Target, the quinol monooxygenase YgiN from Solirubrobacter: MAYDPPVPESVLAITRIHGLAGRRDELRALMQATERAVAQEAGCRTYRFAAMLDDPDEYVHVQEWADEAAWVAHQRSTAFRDYQQALFDLLARPSDMEVHRGATRSRPEPSGLPDPRALD

Starting binder, a 70-residue minibinder: MIKKKKKRKIIKKLKKALRPLWREFFPDYNEEIIKKFKNNGQVIRIYGDENSLYQPLMELKQIIRELLKQ

A model of the two together, with the target as the first chain:
Amino acid sequence: MAYDPPVPESVLAITRIHGLAGRRDELRALMQATERAVAQEAGCRTYRFAAMLDDPDEYVHVQEWADEAAWVAHQRSTAFRDYQQALFDLLARPSDMEVHRGATRSRPEPSGLPDPRALD
Amino acid sequence: MIKKKKKRKIIKKLKKALRPLWREFFPDYNEEIIKKFKNNGQVIRIYGDENSLYQPLMELKQIIRELLKQ
Repeated sequence: MAYDPPVPESVLAITRIHGLAGRRDELRALMQATERAVAQEAGCRTYRFAAMLDDPDEYVHVQEWADEAAWVAHQRSTAFRDYQQALFDLLARPSDMEVHRGATRSRPEPSGLPDPRALD
Repeated sequence: MIKKKKKRKIIKKLKKALRPLWREFFPDYNEEIIKKFKNNGQVIRIYGDENSLYQPLMELKQIIRELLKQ
């Protein structure tokens, strides 16, 4: 009884992406176009690609979805399938993926260092 | 003396042949991921460890690419 009704659990996905060095510009252009298209999908909280500091062809893709229904709709979307099809020729090897249920968004304690991304 | 040109042509033909399978594959692959997430509360895929066709197709592409380097 201390807590009130359930808030839909978020979905967090992290994917490691291994690009072909000779196709870097194409892969990055695809990633940028996909970020723009997917950011407009309902329930999309985060959809960002970042290159690793020590290897410009290694990437982390971070997704956060407001709830399972939003993530499921994305998995079935034309934008995502188009991305998957284009990605096929741009990878050096298969991606490594994790998808998790988020329980509740963390809030920084007042005494902690500020994180401007904690409120996305 | 075969040759980068012939190897490139073979790779292009193989990619073209694989693309229709890839287009038909993704709906099934994405549904499999959704199902596993709903059943288990998470999905963890590590390189080469799932029964989905995505990983085998990517590995086949890499194998073909390496064979054609000779």

The binder's first helix lies along the target's helical residues from Glu68 to Phe88. Its strand pairs with the target strand around Met97 and Val99, and its second helix meets Phe88 and the loop from Leu91 to Pro94. All structures and binding effects here are predictions, not experimental findings.

Edited residues are the binder's, and the partners they touch are the target's. Edits are discarded unless they are said to carry forward.

## Trial 1: position 58

The edit p.Met58Phe replaces a second-helix methionine resting on Phe88, Leu91 and Pro94. By the model's reckoning, the variant binds far more strongly than the starting design, and it carries forward as the running best. Phe58 keeps those partners and adds Ala92 and Arg93, while binder Phe26 and Tyr54 also reach Phe88. A broad, rigid ring probably fills this largely nonpolar patch better.

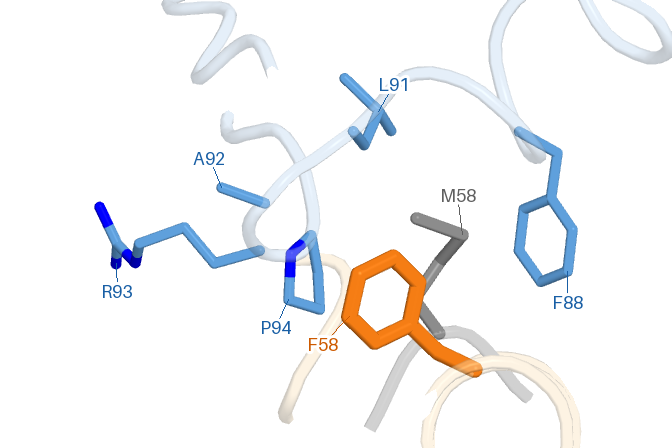
The p.Met58Phe edit beside target Phe88 and Leu91 to Pro94, with the old side chain gray, the new one orange and target residues blue. In every panel, a dashed line is a polar contact in that particular model; only those that persist from model to model count as bonds in the text.

## Trial 2: positions 26, 43 and 58

Here p.Phe26Leu, p.Val43Leu and p.Phe58His come together. First-helix Phe26 touches Gln84, Gln85 and Phe88, strand residue Val43 touches His100, and Phe58 covers its patch. The predicted change in binding is a decrease. Leu43 keeps His100, Leu26 trades Phe88 for Arg81, and His58 makes no lasting contact. Thinner cover on Phe88 is plausible, though no edit is isolated.

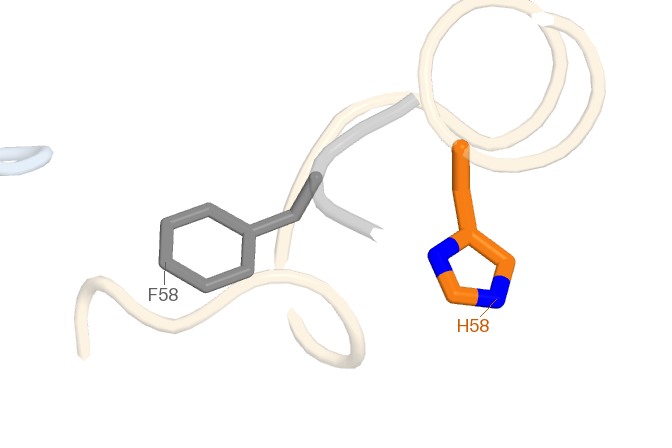
The p.Phe58His edit, with the old binder overlaid on the new pose and no target residue near enough to draw.

## Trial 3: position 41

The edit p.Gly41Ala changes a loop glycine that hydrogen-bonds through backbone to Arg101. The modelled complex seems more loosely bound. Ala41 only grazes Arg101, although binder Asn40 picks up a bond to it. The loop may need glycine's backbone freedom.

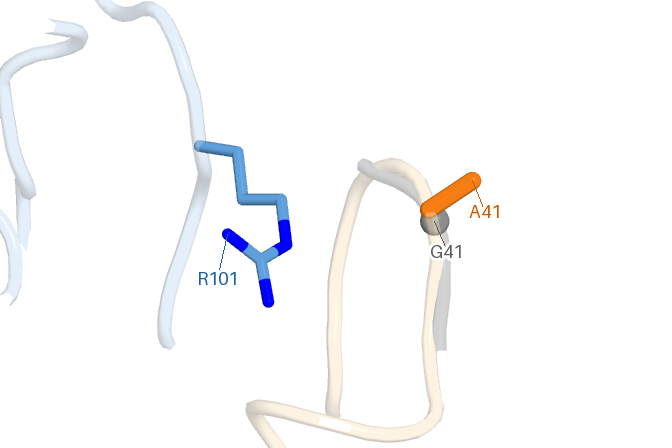
The p.Gly41Ala edit beside target Arg101.

## Trial 4: positions 26, 38 and 49

This trial combines p.Phe26Ser, p.Lys38His and p.Asp49Ile. Phe26 touches Gln84, Gln85 and Phe88, Lys38 forms a salt bridge with Glu68, and loop residue Asp49 meets Pro94 near the like-charged Asp96. The model rates the variant a far weaker binder. Ser26 loses steady contact, His38 hydrogen-bonds to Glu68, and Ile49 hardly reaches the target. Any relief from charge repulsion seems outweighed by the combined losses.

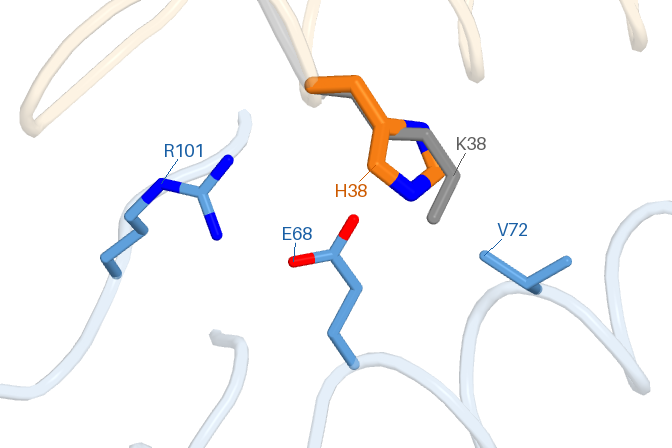
The p.Lys38His edit with target Glu68, Val72 and Arg101.

## Trial 5: position 30

The edit p.Asn30Ala removes a first-helix amide that lies against Phe80 and hydrogen-bonds to Gln84 and the Gln75 backbone. Predicted binding shows a large decrease. Ala30 merely brushes Gln75. A methyl group can make neither bond, which likely explains the loss.

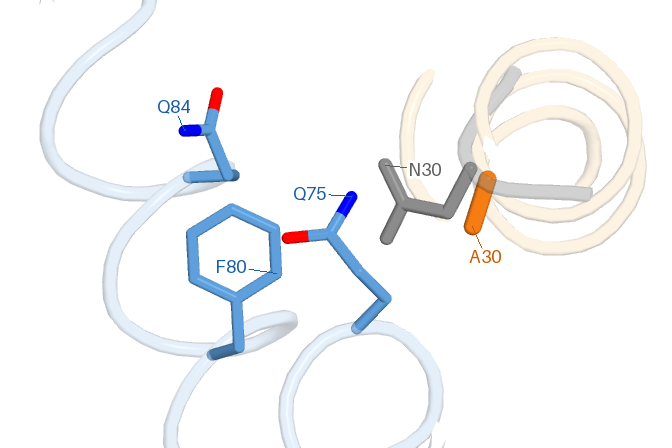
The p.Asn30Ala edit with target Gln75, Phe80 and Gln84.

## Trial 6: position 54

The edit p.Tyr54Trp enlarges a second-helix ring touching Phe88 and Pro94. The complex seems more loosely bound in the model. Trp54 keeps both partners, while binder Arg23 stops packing against Gln85. The contacts offer little explanation.

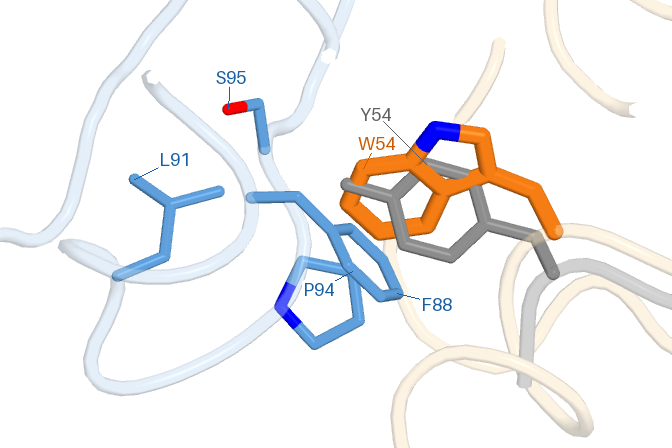
The p.Tyr54Trp edit with target Phe88, Leu91, Pro94 and Ser95.

## Trial 7: position 26

Alone, p.Phe26Gln replaces the ring lying across Gln84, Gln85 and Phe88. By the model's reckoning, the variant is a far weaker binder. Gln26 finds no stable partner, and binder Arg23 and Pro27 lose Gln85 and Arg81 respectively. The ring probably helps seat this stretch of helix.

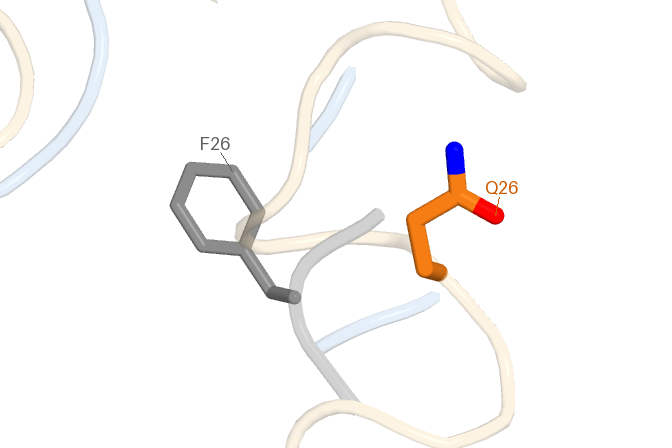
The p.Phe26Gln edit, with the old binder overlaid on the new pose and no target residue within drawing range.

## Trial 8: position 34

The edit p.Ile34Gln changes a first-helix residue nestled against Trp71, Val72, Gln75 and Arg76. The predicted change is a large decrease in binding. The model cannot place the variant reliably, so its contacts are unknown. An amide presumably suits the greasy Trp71 and Val72 surface poorly.

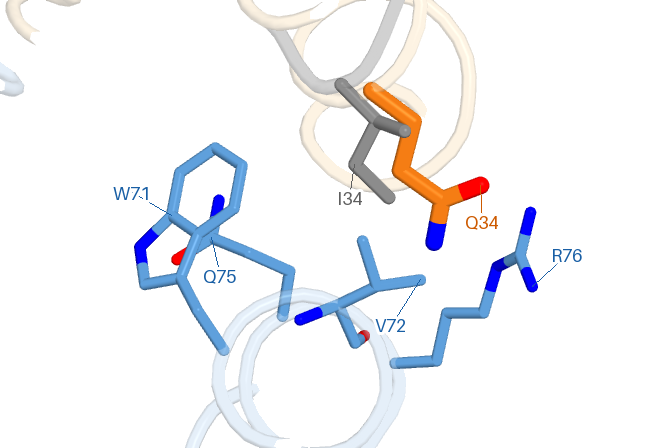
The p.Ile34Gln variant overlaid on the earlier pose, with target Trp71, Val72, Gln75 and Arg76.

## Trial 9: position 58

The edit p.Phe58Leu replaces the ring spanning Phe88 and Leu91 to Pro94. The modelled complex seems far more loosely bound. Leu58 retains only Phe88, and binder Lys61 loses its bond to that residue's backbone. Hydrophobicity alone appears insufficient without the reach to cover the loop.

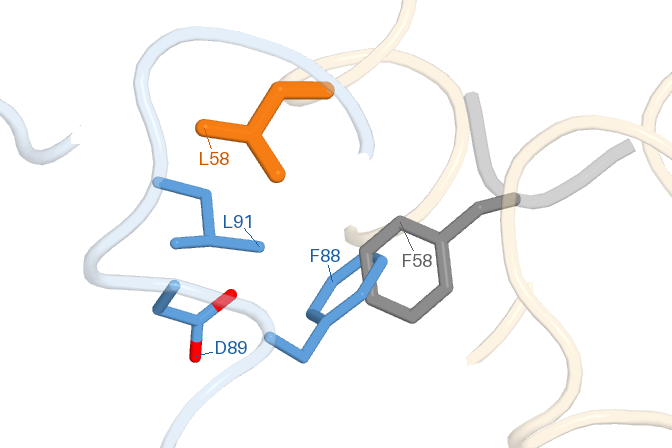
The p.Phe58Leu edit, with the old binder overlaid on the new pose, beside target Phe88, Asp89 and Leu91.

## Trial 10: position 30

The edit p.Asn30Arg lengthens the residue that touches Phe80 and bonds to Gln75 and Gln84. The model makes this a far weaker binder. Arg30 keeps the Gln75 bond and lies against Phe80 and Gln84, but no longer bonds to the latter. Alanine loses that bond too, suggesting the site needs asparagine's particular length and geometry.

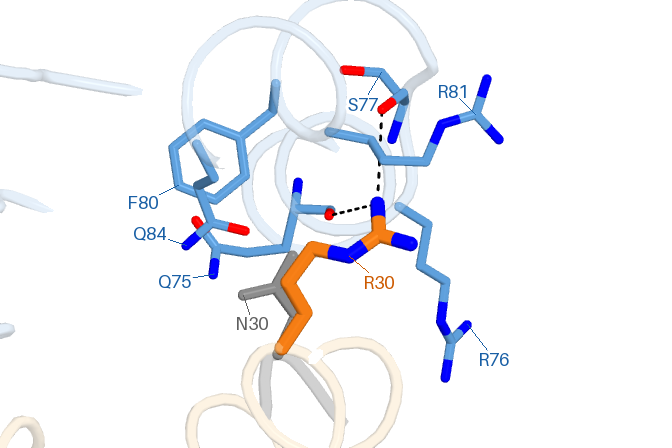
The p.Asn30Arg edit with target Gln75, Arg76, Ser77, Phe80, Arg81 and Gln84.

## Trial 11: positions 23, 26 and 58

Here p.Arg23Met joins p.Phe26Leu and p.Phe58Met. First-helix Arg23 packs against Gln85 with a backbone hydrogen bond, and both phenylalanines touch Phe88 and nearby residues. Computed binding decreases sharply. Met23 loses the bond, Leu26 keeps only Gln84, and Met58 misses Leu91 and Ala92. Undoing trial 1 probably contributes, though the shares cannot be separated.

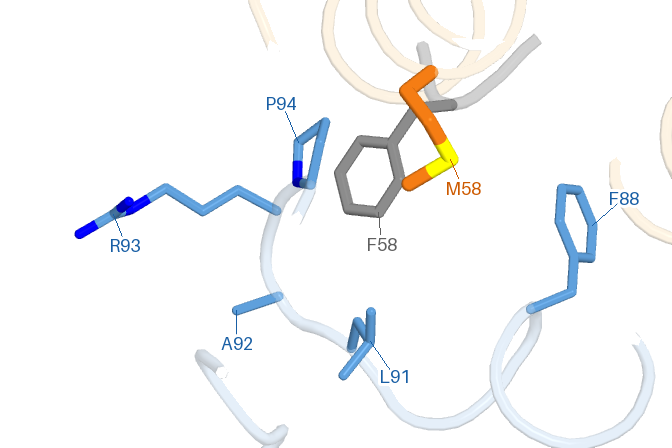
The p.Phe58Met edit with target Phe88 and Leu91 to Pro94.

## Trial 12: positions 42, 47 and 54

This trial combines p.Gln42Arg, p.Tyr47Lys and p.Tyr54His. Loop residue Gln42 pairs backbones with Arg101, strand residue Tyr47 touches Asp96, and Tyr54 meets Phe88 and Pro94. The predicted complex seems more loosely bound. Arg42 adds a salt bridge to Glu9, but Lys47 barely reaches Asp96, His54 loses Phe88, and binder Lys38 loses its bridge to Glu68. Together these losses may outweigh the gain.

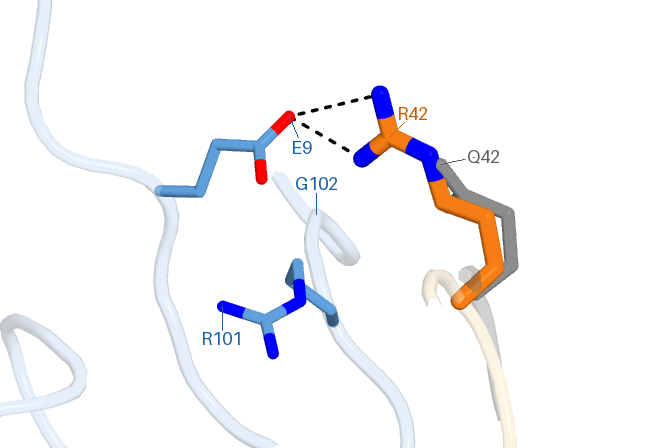
The p.Gln42Arg edit with target Glu9, Arg101 and Gly102.

## Trial 13: position 61

The edit p.Lys61Arg changes a second-helix lysine that touches Phe88 and hydrogen-bonds to the backbones of Phe88 and Leu91. By the model's reckoning, the variant binds more weakly. Arg61 keeps the packing but neither bond. Lysine's compact tip probably fits these carbonyls better.

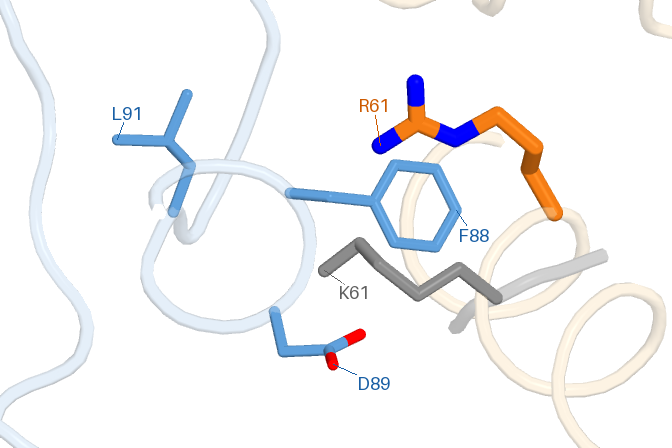
The p.Lys61Arg edit with target Phe88, Asp89 and Leu91.

## Trial 14: positions 30, 37 and 58

Here p.Asn30Ser, p.Phe37Val and p.Phe58Leu come together. Asn30 bonds to Gln75 and Gln84, Phe58 covers its patch, and first-helix Phe37 sits among Val11, Glu68, Trp71 and Val99 to Arg101. The predicted change in binding is a large decrease, and no trustworthy pose emerges. Leu58 is already costly alone, so the other edits' effects remain unknown.

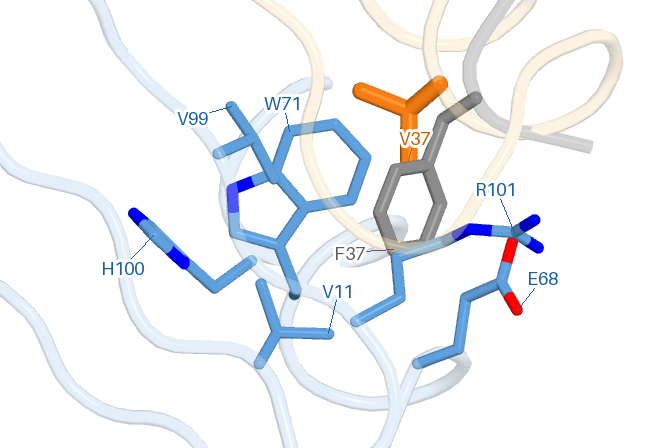
The p.Phe37Val edit with target Val11, Glu68, Trp71, Val99, His100 and Arg101.

## Trial 15: position 62

The edit p.Gln62Glu adds charge to a second-helix residue that skims Leu91 and Ala92. The modelled complex seems about as tightly bound, and the running best stays. Glu62 only grazes Leu91, so the position is probably too peripheral to matter much.

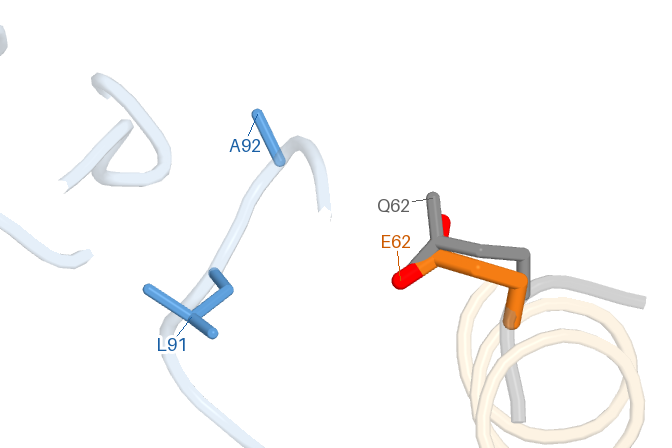
The p.Gln62Glu edit beside target Leu91 and Ala92.

## Trial 16: positions 23, 42 and 47

This trial combines p.Arg23Phe, p.Gln42Lys and p.Tyr47Lys, whose original residues contact Gln85, Arg101 and Asp96 respectively. The model rates the variant a stronger binder, and all three carry forward into the new running best. Each keeps its partner, though Phe23 lacks the backbone bond. Binder Lys15 and Leu18 now touch Phe88 while Phe26 and Tyr54 leave it, and Lys15 forms a salt bridge with Asp89. This rearrangement may explain the gain, but no single edit can be credited.

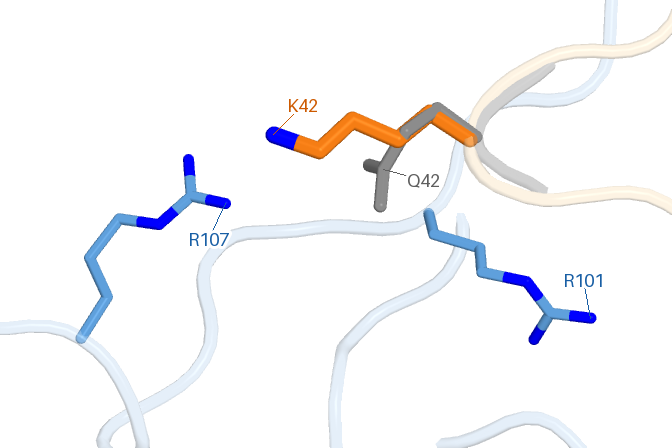
The p.Gln42Lys edit with target Arg101 and Arg107.

## Trial 17: position 22

The edit p.Trp22Phe shrinks a first-helix ring that touches Leu87 and Phe88 and hydrogen-bonds to the Gln84 backbone. Predicted binding decreases. Phe22 keeps only Phe88, and the new contacts of binder Lys15 and Leu18 vanish. Tryptophan's size and ring NH likely both help.

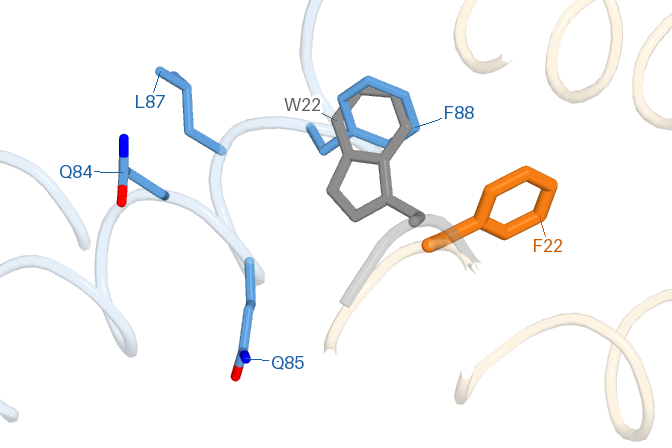
The p.Trp22Phe edit with target Gln84, Gln85, Leu87 and Phe88.

## Trial 18: positions 27, 31 and 34

Here p.Pro27Asp, p.Glu31Gln and p.Ile34His alter the first helix. Pro27 touches Arg81, Glu31 forms a salt bridge with Arg76, and Ile34 meets Trp71, Val72, Gln75 and Arg76. The modelled complex seems far more loosely bound, and its pose is uncertain. A polar residue at 34 may again be responsible, but the other edits could contribute.

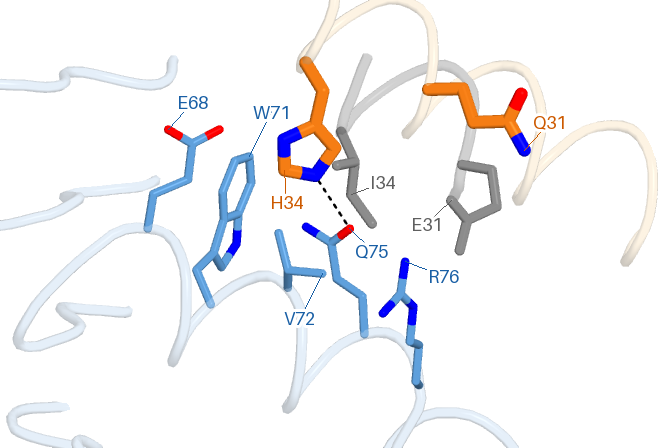
The p.Ile34His and p.Glu31Gln edits with target Glu68, Trp71, Val72, Gln75 and Arg76.

## The final design

The overall best comes from trial 16 and carries p.Arg23Phe, p.Gln42Lys, p.Tyr47Lys and p.Met58Phe. It is predicted to bind far more strongly than the starting design, with a confidently modelled interface.

Final binder: MIKKKKKRKIIKKLKKALRPLWFEFFPDYNEEIIKKFKNNGKVIRIKGDENSLYQPLFELKQIIRELLKQ

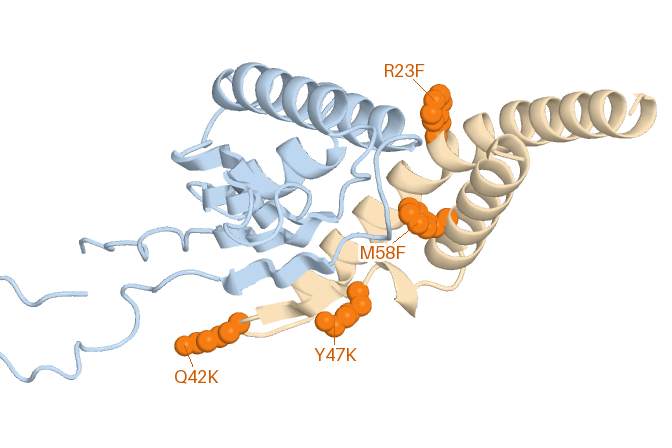
The whole final complex, with the target pale blue, the binder pale orange and side chains that differ from the start as orange spheres.

## What the target wants

The predictions favor large nonpolar rings around target Phe88 and its neighbours: binder Trp22, Phe26 and Phe58. They also favor binder Ile34 against target Trp71 and Val72. Binder Phe37 is broadly engaged, though never tested alone.

The favored polar contacts are specific: binder Asn30 bonding to target Gln75 and Gln84, and binder Lys61 to the backbones of target Phe88 and Leu91. The best model also keeps binder Gly41, Tyr54 and backbone pairing along the target's Ser95 to Arg101. Binder Phe23, Lys42 and Lys47 are supported only as a set, while position 62 tolerates glutamate.

The predictions argue against polar replacements at binder positions 26 and 34, smaller side chains at 22 and 58, and alanine or arginine at 30. Even the conservative swaps at 41, 54 and 61 weaken computed binding.